# Reading a Binder Interface on 7,8-Dihydroneopterin Aldolase

The target is 7,8-dihydroneopterin aldolase from Chlorobiaceae; the sequence shown may be one domain of it.

Target: MKLHHRSCIRLVNAVFYARHGVHEEERRLGGRYEVDAELFFDSTEAAAADDLLKTIDYGQAYTIISEVMIAGEPAALIETLAARAAARLIEELALAEKVTVKVRKRALPLGGLCDYAEAEHVIERH

Starting binder, the first baseline: GPNRELRRLIRRLRAVIEAGDNDELYVTLWEQIRVAIVRHKNLEPALREEGEALIEEQRDEFVRRLDRYLRAKRQ

Here is the predicted structure of the unmutated complex.
Amino acid sequence: MKLHHRSCIRLVNAVFYARHGVHEEERRLGGRYEVDAELFFDSTEAAAADDLLKTIDYGQAYTIISEVMIAGEPAALIETLAARAAARLIEELALAEKVTVKVRKRALPLGGLCDYAEAEHVIERH
Amino acid sequence: GPNRELRRLIRRLRAVIEAGDNDELYVTLWEQIRVAIVRHKNLEPALREEGEALIEEQRDEFVRRLDRYLRAKRQ
């Protein structure tokens, strides 16, 4: 019996200091952003051989996210950051079949108690 | 009010800077000052400028202390 293998590589709570937001002051001052990424892929060949070329390089995934968050154009919305990161991950990591990116913004100017706001973006190959 | 609270936050952050060891409180106070500046548009101009100057002066230290706090928390 031949088995089909599917795996997920996760980056959990990557933390960045970055200059985004709707308000000019928050872009000027910067703030803390937290990012999760999930990268699903067919791991049938990787399961048969311990080979980096047959799996997703999570170091490359981290670099892509860092470039979006720090080196990329400022964004007003965390939804935009999540979408940009997901788009680059699916485009540049050819093995990825599905990508989920969550972006969290902490210390919100809401006037009440709230730990963070989070946006999630999902891209799947068909 | 917002001016009194921002003065209190600034005083507290300066004390934590001088003390040197409470990274969690440091990060919290830095972020609370940032929130106050973003949320309240009608702060006294000199007070807003003092708060913004402090936050910008502390940018690199905030990044360092946040990293240190998160590494300790993850152990």

All structures and binding effects described here are computed predictions; none has been measured.

## Helix 2 beside Arg32 and Ala107

Start with E31P/F62Y. Binder Glu31, on helix 2, forms a salt bridge with target Arg32 and packs against target Ala107. Binder Phe62, on helix 3, packs against target Tyr17. What does this pair of substitutions do to the binder's affinity for the target?

It is predicted to lower it by a large margin, so the baseline stands. The model gives neither new side chain a reliable position. Proline commonly disrupts helices, which may contribute, but the pair can't be separated.

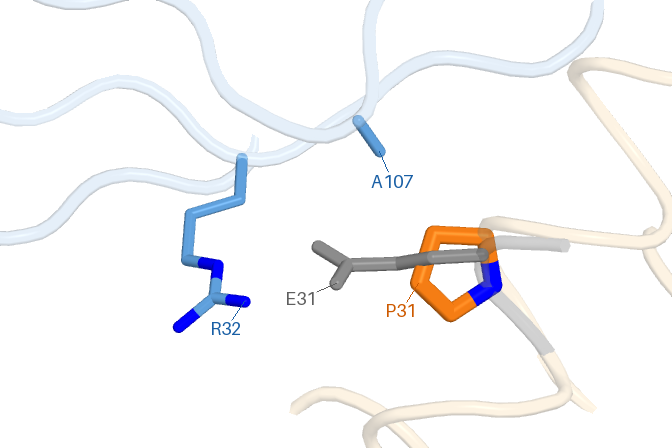
E31P laid onto the earlier design's pose, with the old side chain gray, the new one orange, and target residues Arg32 and Ala107 blue. Only one of the repeated predictions is pictured each time, with dashes for its possible hydrogen bonds; some don't hold up in repeat predictions, and the text doesn't count them.

Now take E31R/R59Y from the same baseline. Glu31 has the contacts just described; Arg59, on helix 3, packs on target Tyr17 while sitting near the like-charged target Arg19. Does this variant retain, exceed, or fall short of the baseline's binding?

It falls far short in the predictions, and the baseline is unchanged. The new contacts are again unresolved. One plausible factor is that Arg31 would bring positive charge toward Arg32, where Glu31 offered the opposite charge.

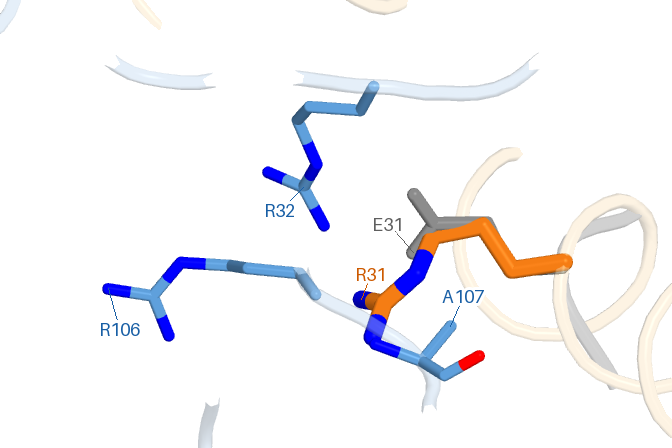
E31R laid onto the earlier design's pose, with target residues Arg32, Arg106 and Ala107.

V27I works one helical turn earlier. Val27 makes only slight contact with target Arg32. If you are tempted to drop this substitution from the panel, would you miss a better binder?

No; its predicted binding is about the same, and the baseline keeps Val27. Ile27 makes the same slight contact, as might be expected when one small greasy side chain replaces another at the margin.

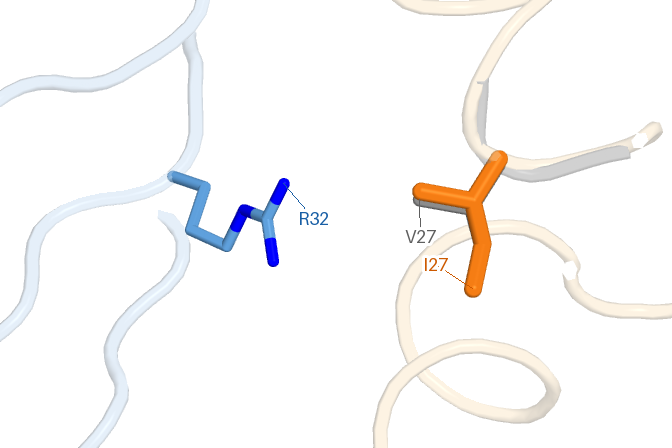
V27I beside target Arg32.

E31D/I37M returns to Glu31, with its salt bridge to Arg32 and its packing on Ala107, and adds Ile37, which packs on target Leu29 from the same helix. Does the pair strengthen the binder's hold?

No, the modelled binding gets weaker, and neither change is carried forward. Asp keeps the negative charge but is shorter, which may matter. Without a dependable view of the new contacts, the cause stays open.

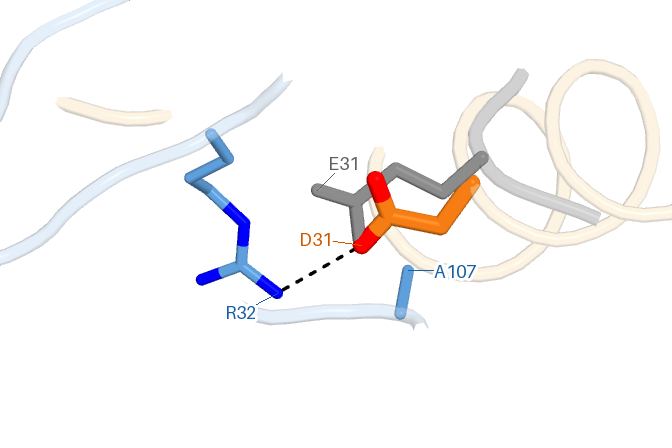
E31D with target residues Arg32 and Ala107.

## Around Leu29, Glu25 and Glu26

Next comes a single substitution, R34I. Arg34, on helix 2, has a salt bridge with target Glu26, packs on Glu26, Gly30 and Gly31, and hydrogen-bonds to the backbone of Gly30. Does the variant outperform the baseline?

Yes, it is predicted to outperform, and Ile34 joins the baseline. The new side chain packs on target Leu29, a greasy match that may outweigh the lost polar contacts. Elsewhere, binder Arg48 gains a salt bridge with target Glu25, while Val35 loses its packing on Pro109 and Val38 its packing on Glu25.

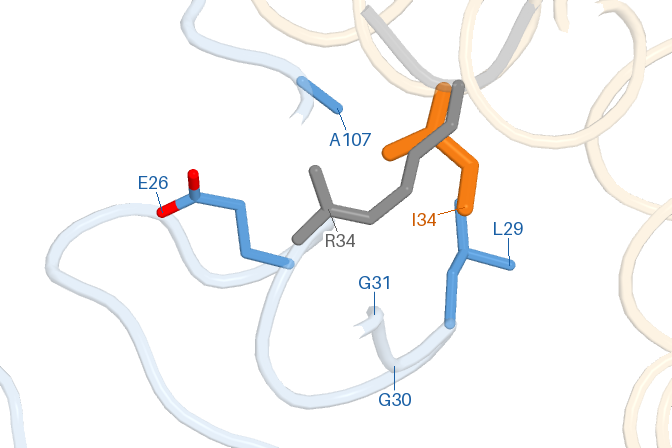
R34I with target residues Glu26, Leu29, Gly30, Gly31 and Ala107.

R39K/I55T starts from that improved baseline. Arg39, on helix 2, packs on target Pro109 and Gly111; Ile55, on helix 3, packs on target Leu29. How does the pair change binding?

It erodes it, according to the predictions, so Arg39 and Ile55 stay. Lys39 only grazes Pro109, Leu110 and Gly111, and Thr55 only grazes Leu29. Thinner packing at both positions is a likely reason, though their shares are unknown.

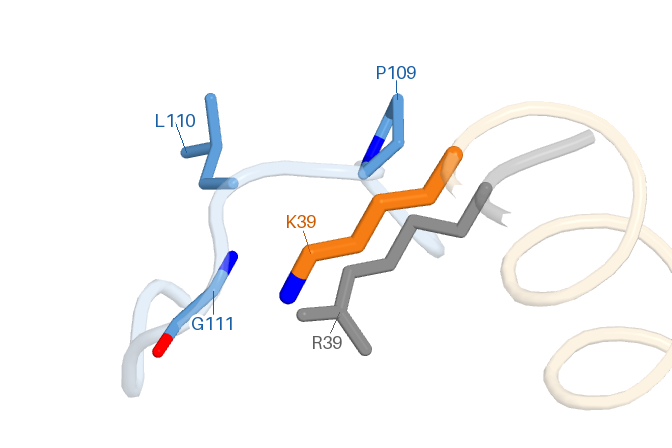
R39K with target residues Pro109, Leu110 and Gly111.

E52N/I55T keeps the Ile55 substitution but changes its partner. Glu52, on helix 3, forms a salt bridge with target Arg28 and packs on Leu29, which Ile55 also contacts. What happens to affinity?

It is predicted to drop, and the baseline stays put. Asn52 hydrogen-bonds to Arg28, and Thr55 still packs on Leu29, but binder Trp30 loses its packing on target Tyr17. Asn carries no charge to pair with Arg28, which may explain part of the decline.

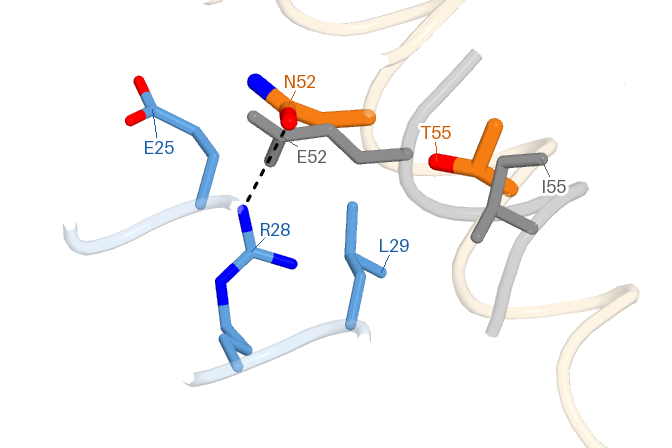
E52N and I55T with target residues Glu25, Arg28 and Leu29.

In V38F/R48E, Val38 on helix 2 packs on target His23, Glu26 and Pro109, while Arg48 on helix 3 holds the salt bridge with target Glu25. Does this variant match, beat, or trail the baseline?

It trails badly in the predictions, and neither substitution is kept. The contacts of both new residues are uncertain. Glu48 would place negative charge near Glu25, a reasonable suspect, but the bulkier Phe38 arrives with it and can't be ruled out.

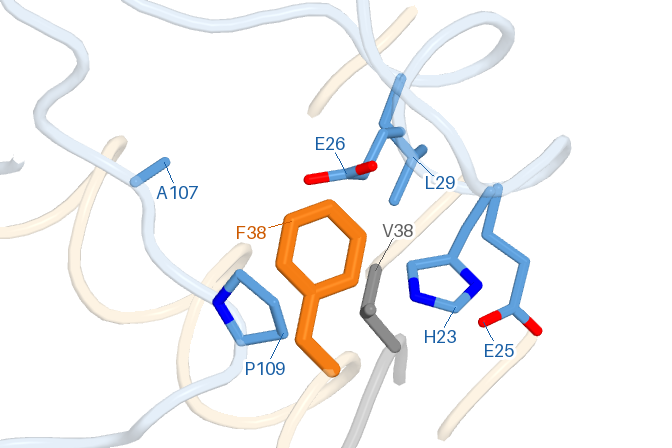
V38F with target residues His23, Glu25, Glu26, Leu29, Ala107 and Pro109.

## Facing Tyr17

V16A/W30Y pairs Val16, a helix 1 residue with no steady target contact, with Trp30, a helix 2 residue that packs on target Tyr17. Would leaving this variant out mean missing a better binder?

Yes, keep it: its predicted binding is better, and both Ala16 and Tyr30 enter the baseline. Tyr30 still packs on Tyr17 and adds a hydrogen bond to it, which may help. Val38 also regains packing on Glu25, and Arg39 gains a hydrogen bond to the backbone of Leu110, while binder Glu56 loses packing on Leu29. Ala16 still touches nothing steadily, and its share of the gain is unknown.

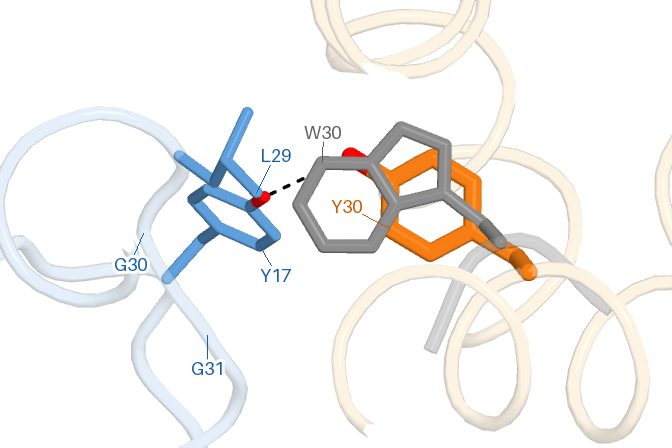
W30Y with target residues Tyr17, Leu29, Gly30 and Gly31.

Y30F/R65H revisits that position. Tyr30 now both packs on and hydrogen-bonds to Tyr17; Arg65, on helix 3, has no steady target contact. Does the pair tighten the binder's grip?

No, the modelled grip loosens, and Tyr30 and Arg65 remain. Phe30 keeps the packing but has no hydroxyl, so the hydrogen bond disappears, a likely contributor. His65 gains no steady contact, though its effect isn't isolated.

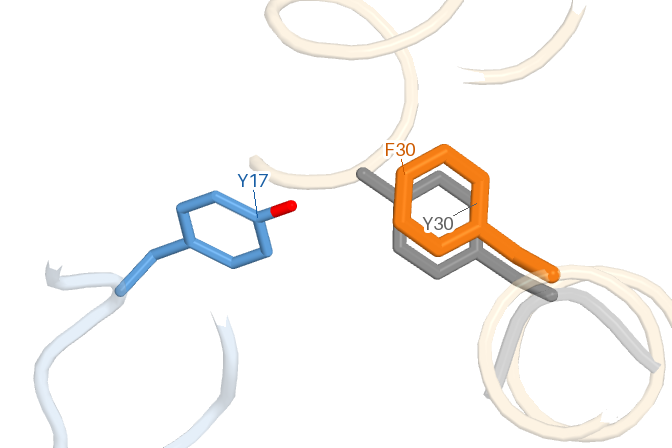
Y30F with target residue Tyr17.

E31R/V38A brings Arg31 back with a new partner. Glu31 still pairs with Arg32 and packs on Ala107; Val38 packs on His23, Glu25, Glu26 and Pro109. Does this variant outperform the baseline?

No, it is predicted to underperform by a wide margin, and the baseline holds. No trustworthy contacts emerge for either new residue. Placing like charge near Arg32 is again a plausible problem, but Ala38 changes at the same time.

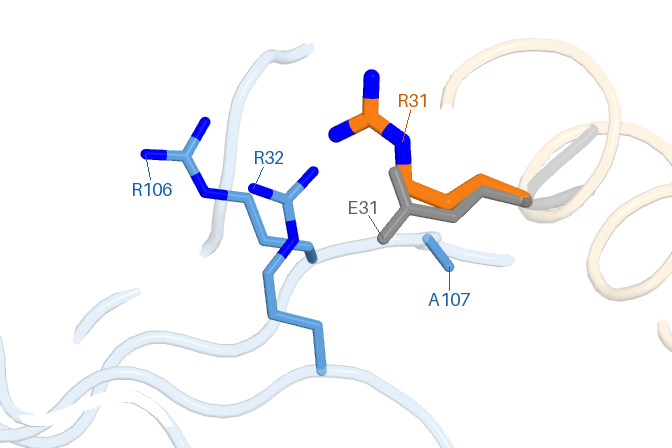
E31R laid onto the earlier design's pose, with target residues Arg32, Arg106 and Ala107.

E31D/R59N combines the shorter acid with a change at Arg59, which packs on Tyr17 close to Arg19. How, briefly, does it alter binding?

It weakens it greatly in the predictions, so both original residues stay. Asp31 still packs on Ala107 but loses the Arg32 salt bridge, a possible cause. Asn59 packs on Tyr17 and even hydrogen-bonds to it, so new contacts alone don't guarantee a gain.

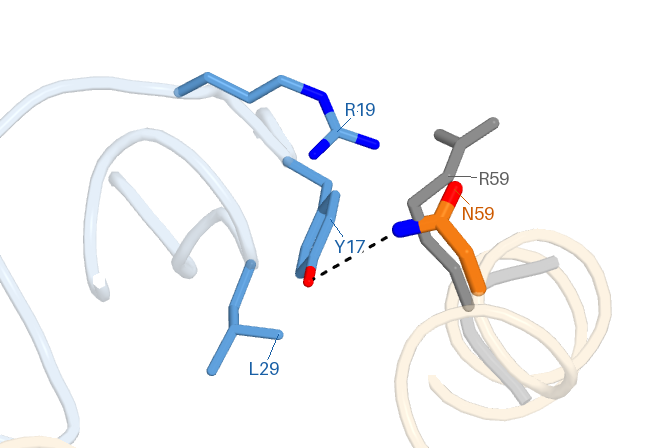
R59N with target residues Tyr17, Arg19 and Leu29.

## From Leu29 to the 107–111 loop

I37L is a lone substitution on helix 2, where Ile37 packs on target Glu25 and Leu29. What does it do to affinity?

Nothing meaningful, by prediction; Ile37 stays. Leu37 keeps the Leu29 packing but not the Glu25 contact, and neighboring Ile34 loses its own packing on Leu29. The two side chains are similarly greasy and similar in size, which may be why the balance holds.

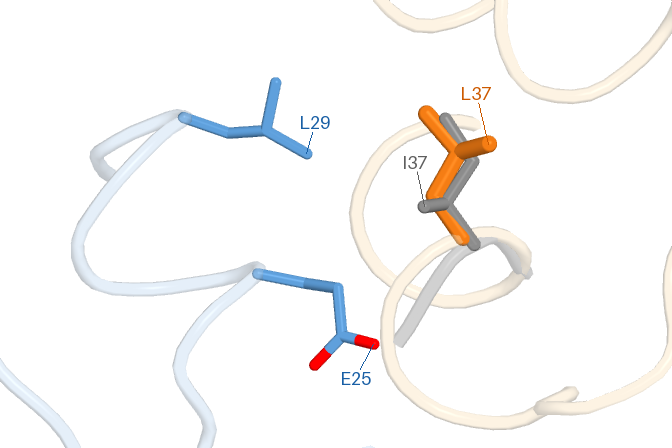
I37L with target residues Glu25 and Leu29.

R74K sits near the end of helix 3, where Arg74 makes only slight contact with target Asn13. Does the variant hold, raise, or lose the baseline's binding?

It holds it, in the model's estimate, and Arg74 remains. Lys74 makes no steady contact, but there was little to lose.

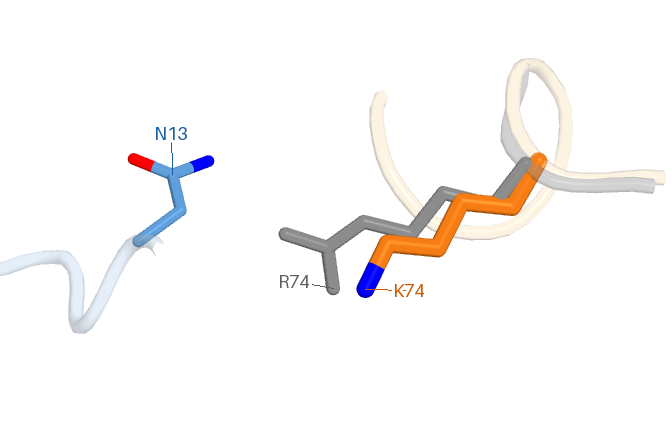
R74K near target residue Asn13.

V38A/R39V changes two neighbors. Val38 packs on His23, Glu25, Glu26 and Pro109; Arg39 packs on Pro109, Leu110 and Gly111 and hydrogen-bonds to the backbone of Leu110. Is anything lost by dropping this one?

Nothing obvious: predicted binding is about the same, and the baseline keeps Val38 and Arg39. Ala38 retains His23 packing and forms a hydrogen bond to it through its own backbone, while Val39 keeps only Pro109. New contacts by Ile34 with Glu26, Val35 with Pro109 and Lys41 with His23 may compensate, although Val35 loses Leu108.

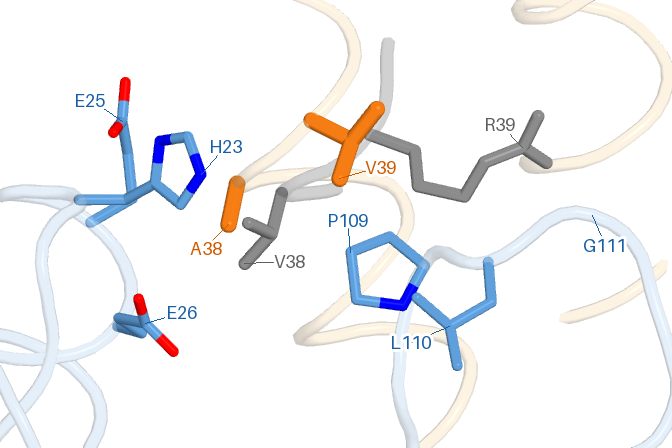
V38A and R39V with target residues His23, Glu25, Glu26, Pro109, Leu110 and Gly111.

V35Q/R39N also works along this loop. Val35, on helix 2, packs on target Ala107 and Leu108, and Arg39 has the contacts just listed. Does the pair improve the binder's hold?

No, the predicted hold weakens, and neither change is adopted. Gln35 hydrogen-bonds to the backbone of Leu108 and still packs on it, but loses Ala107. Asn39 keeps Pro109 and the Leu110 backbone hydrogen bond, but not the wider packing. Glu31 also loses its packing on Ala107. Reduced packing may outweigh the added polar contact.

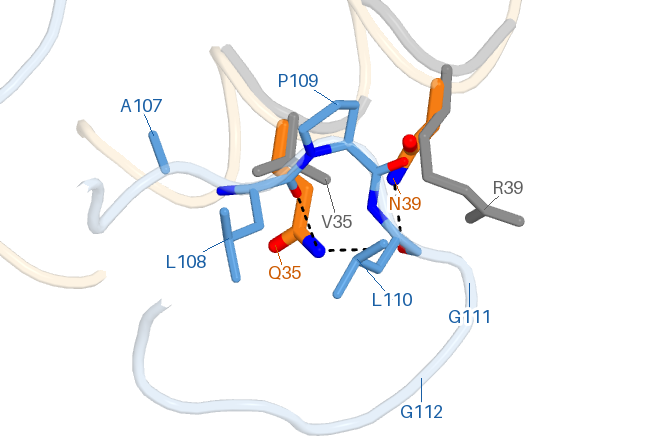
V35Q and R39N with target residues Ala107, Leu108, Pro109, Leu110, Gly111 and Gly112.

V35A/E56I trims Val35, which packs on Ala107 and Leu108, and changes Glu56, a helix 3 residue in slight contact with target Arg28 and Leu29. Does it beat the baseline?

Yes, the predictions put it ahead, and both substitutions are carried forward. Ala35 touches Ala107, Leu108 and Pro109 only lightly, whereas Ile56 packs on Leu29. That greasy contact is a plausible source of the gain, but the pair isn't separated.

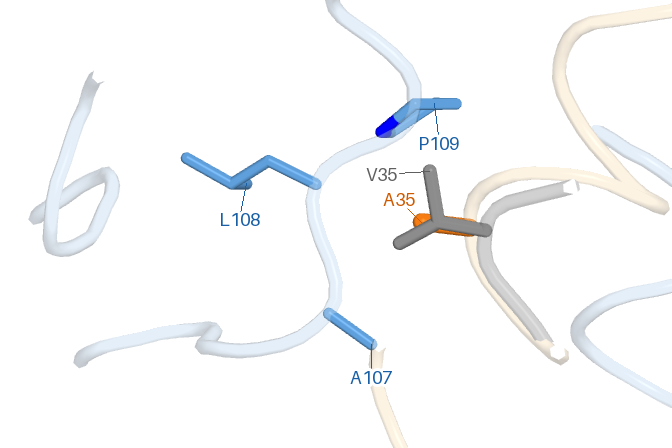
V35A with target residues Ala107, Leu108 and Pro109.

## What this target wants from a binder

The overall best design carries V16A, W30Y, R34I, V35A and E56I, and its predicted binding is far better than the starting design's.

Final binder: GPNRELRRLIRRLRAAIEAGDNDELYVTLYEQIIAAIVRHKNLEPALREEGEALIIEQRDEFVRRLDRYLRAKRQ

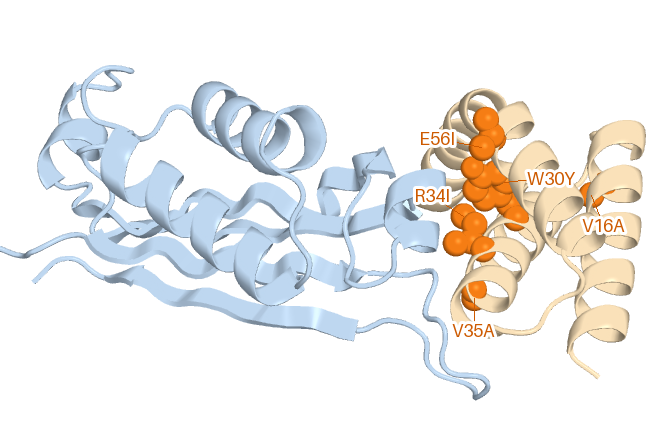
The whole final complex, with the target pale blue, the binder pale orange, and the side chains that differ from the start shown as orange spheres.

The predictions favor a greasy patch around target Leu29. Binder positions 34, 37, 55 and 56 all pack there in the final model. Ile34 has the clearest support, since it was changed alone. Leu is tolerated at 37, while Thr at 55 appears only in weaker pairs. Ile56 arrives in a better pair, so its own value is less certain.

Charge should complement the target. Glu31 faces Arg32, Glu52 faces Arg28, and Arg48 faces Glu25. Every variant altering one of these binder residues is predicted to be weaker, though always alongside another change. Avoid Pro or Arg at 31, and be wary even of Asp.

Near Tyr17, the predictions favor an aromatic residue that can also hydrogen-bond: Tyr30 is in the better pair, Phe30 in a weaker one. Keeping Arg59 and Phe62 is prudent, but their replacements were tested only together with changes at Glu31.

Along the 107–111 loop, the side chain at 35 can be small, while Gln there belongs to a weaker pair. Arg39 offers broad packing; Lys and Asn occur in weaker pairs, yet Val alongside Ala38 holds steady. Val38 therefore seems replaceable by Ala in that setting, while Phe38 remains a risk. At the edges, positions 27 and 74 leave room for conservative changes.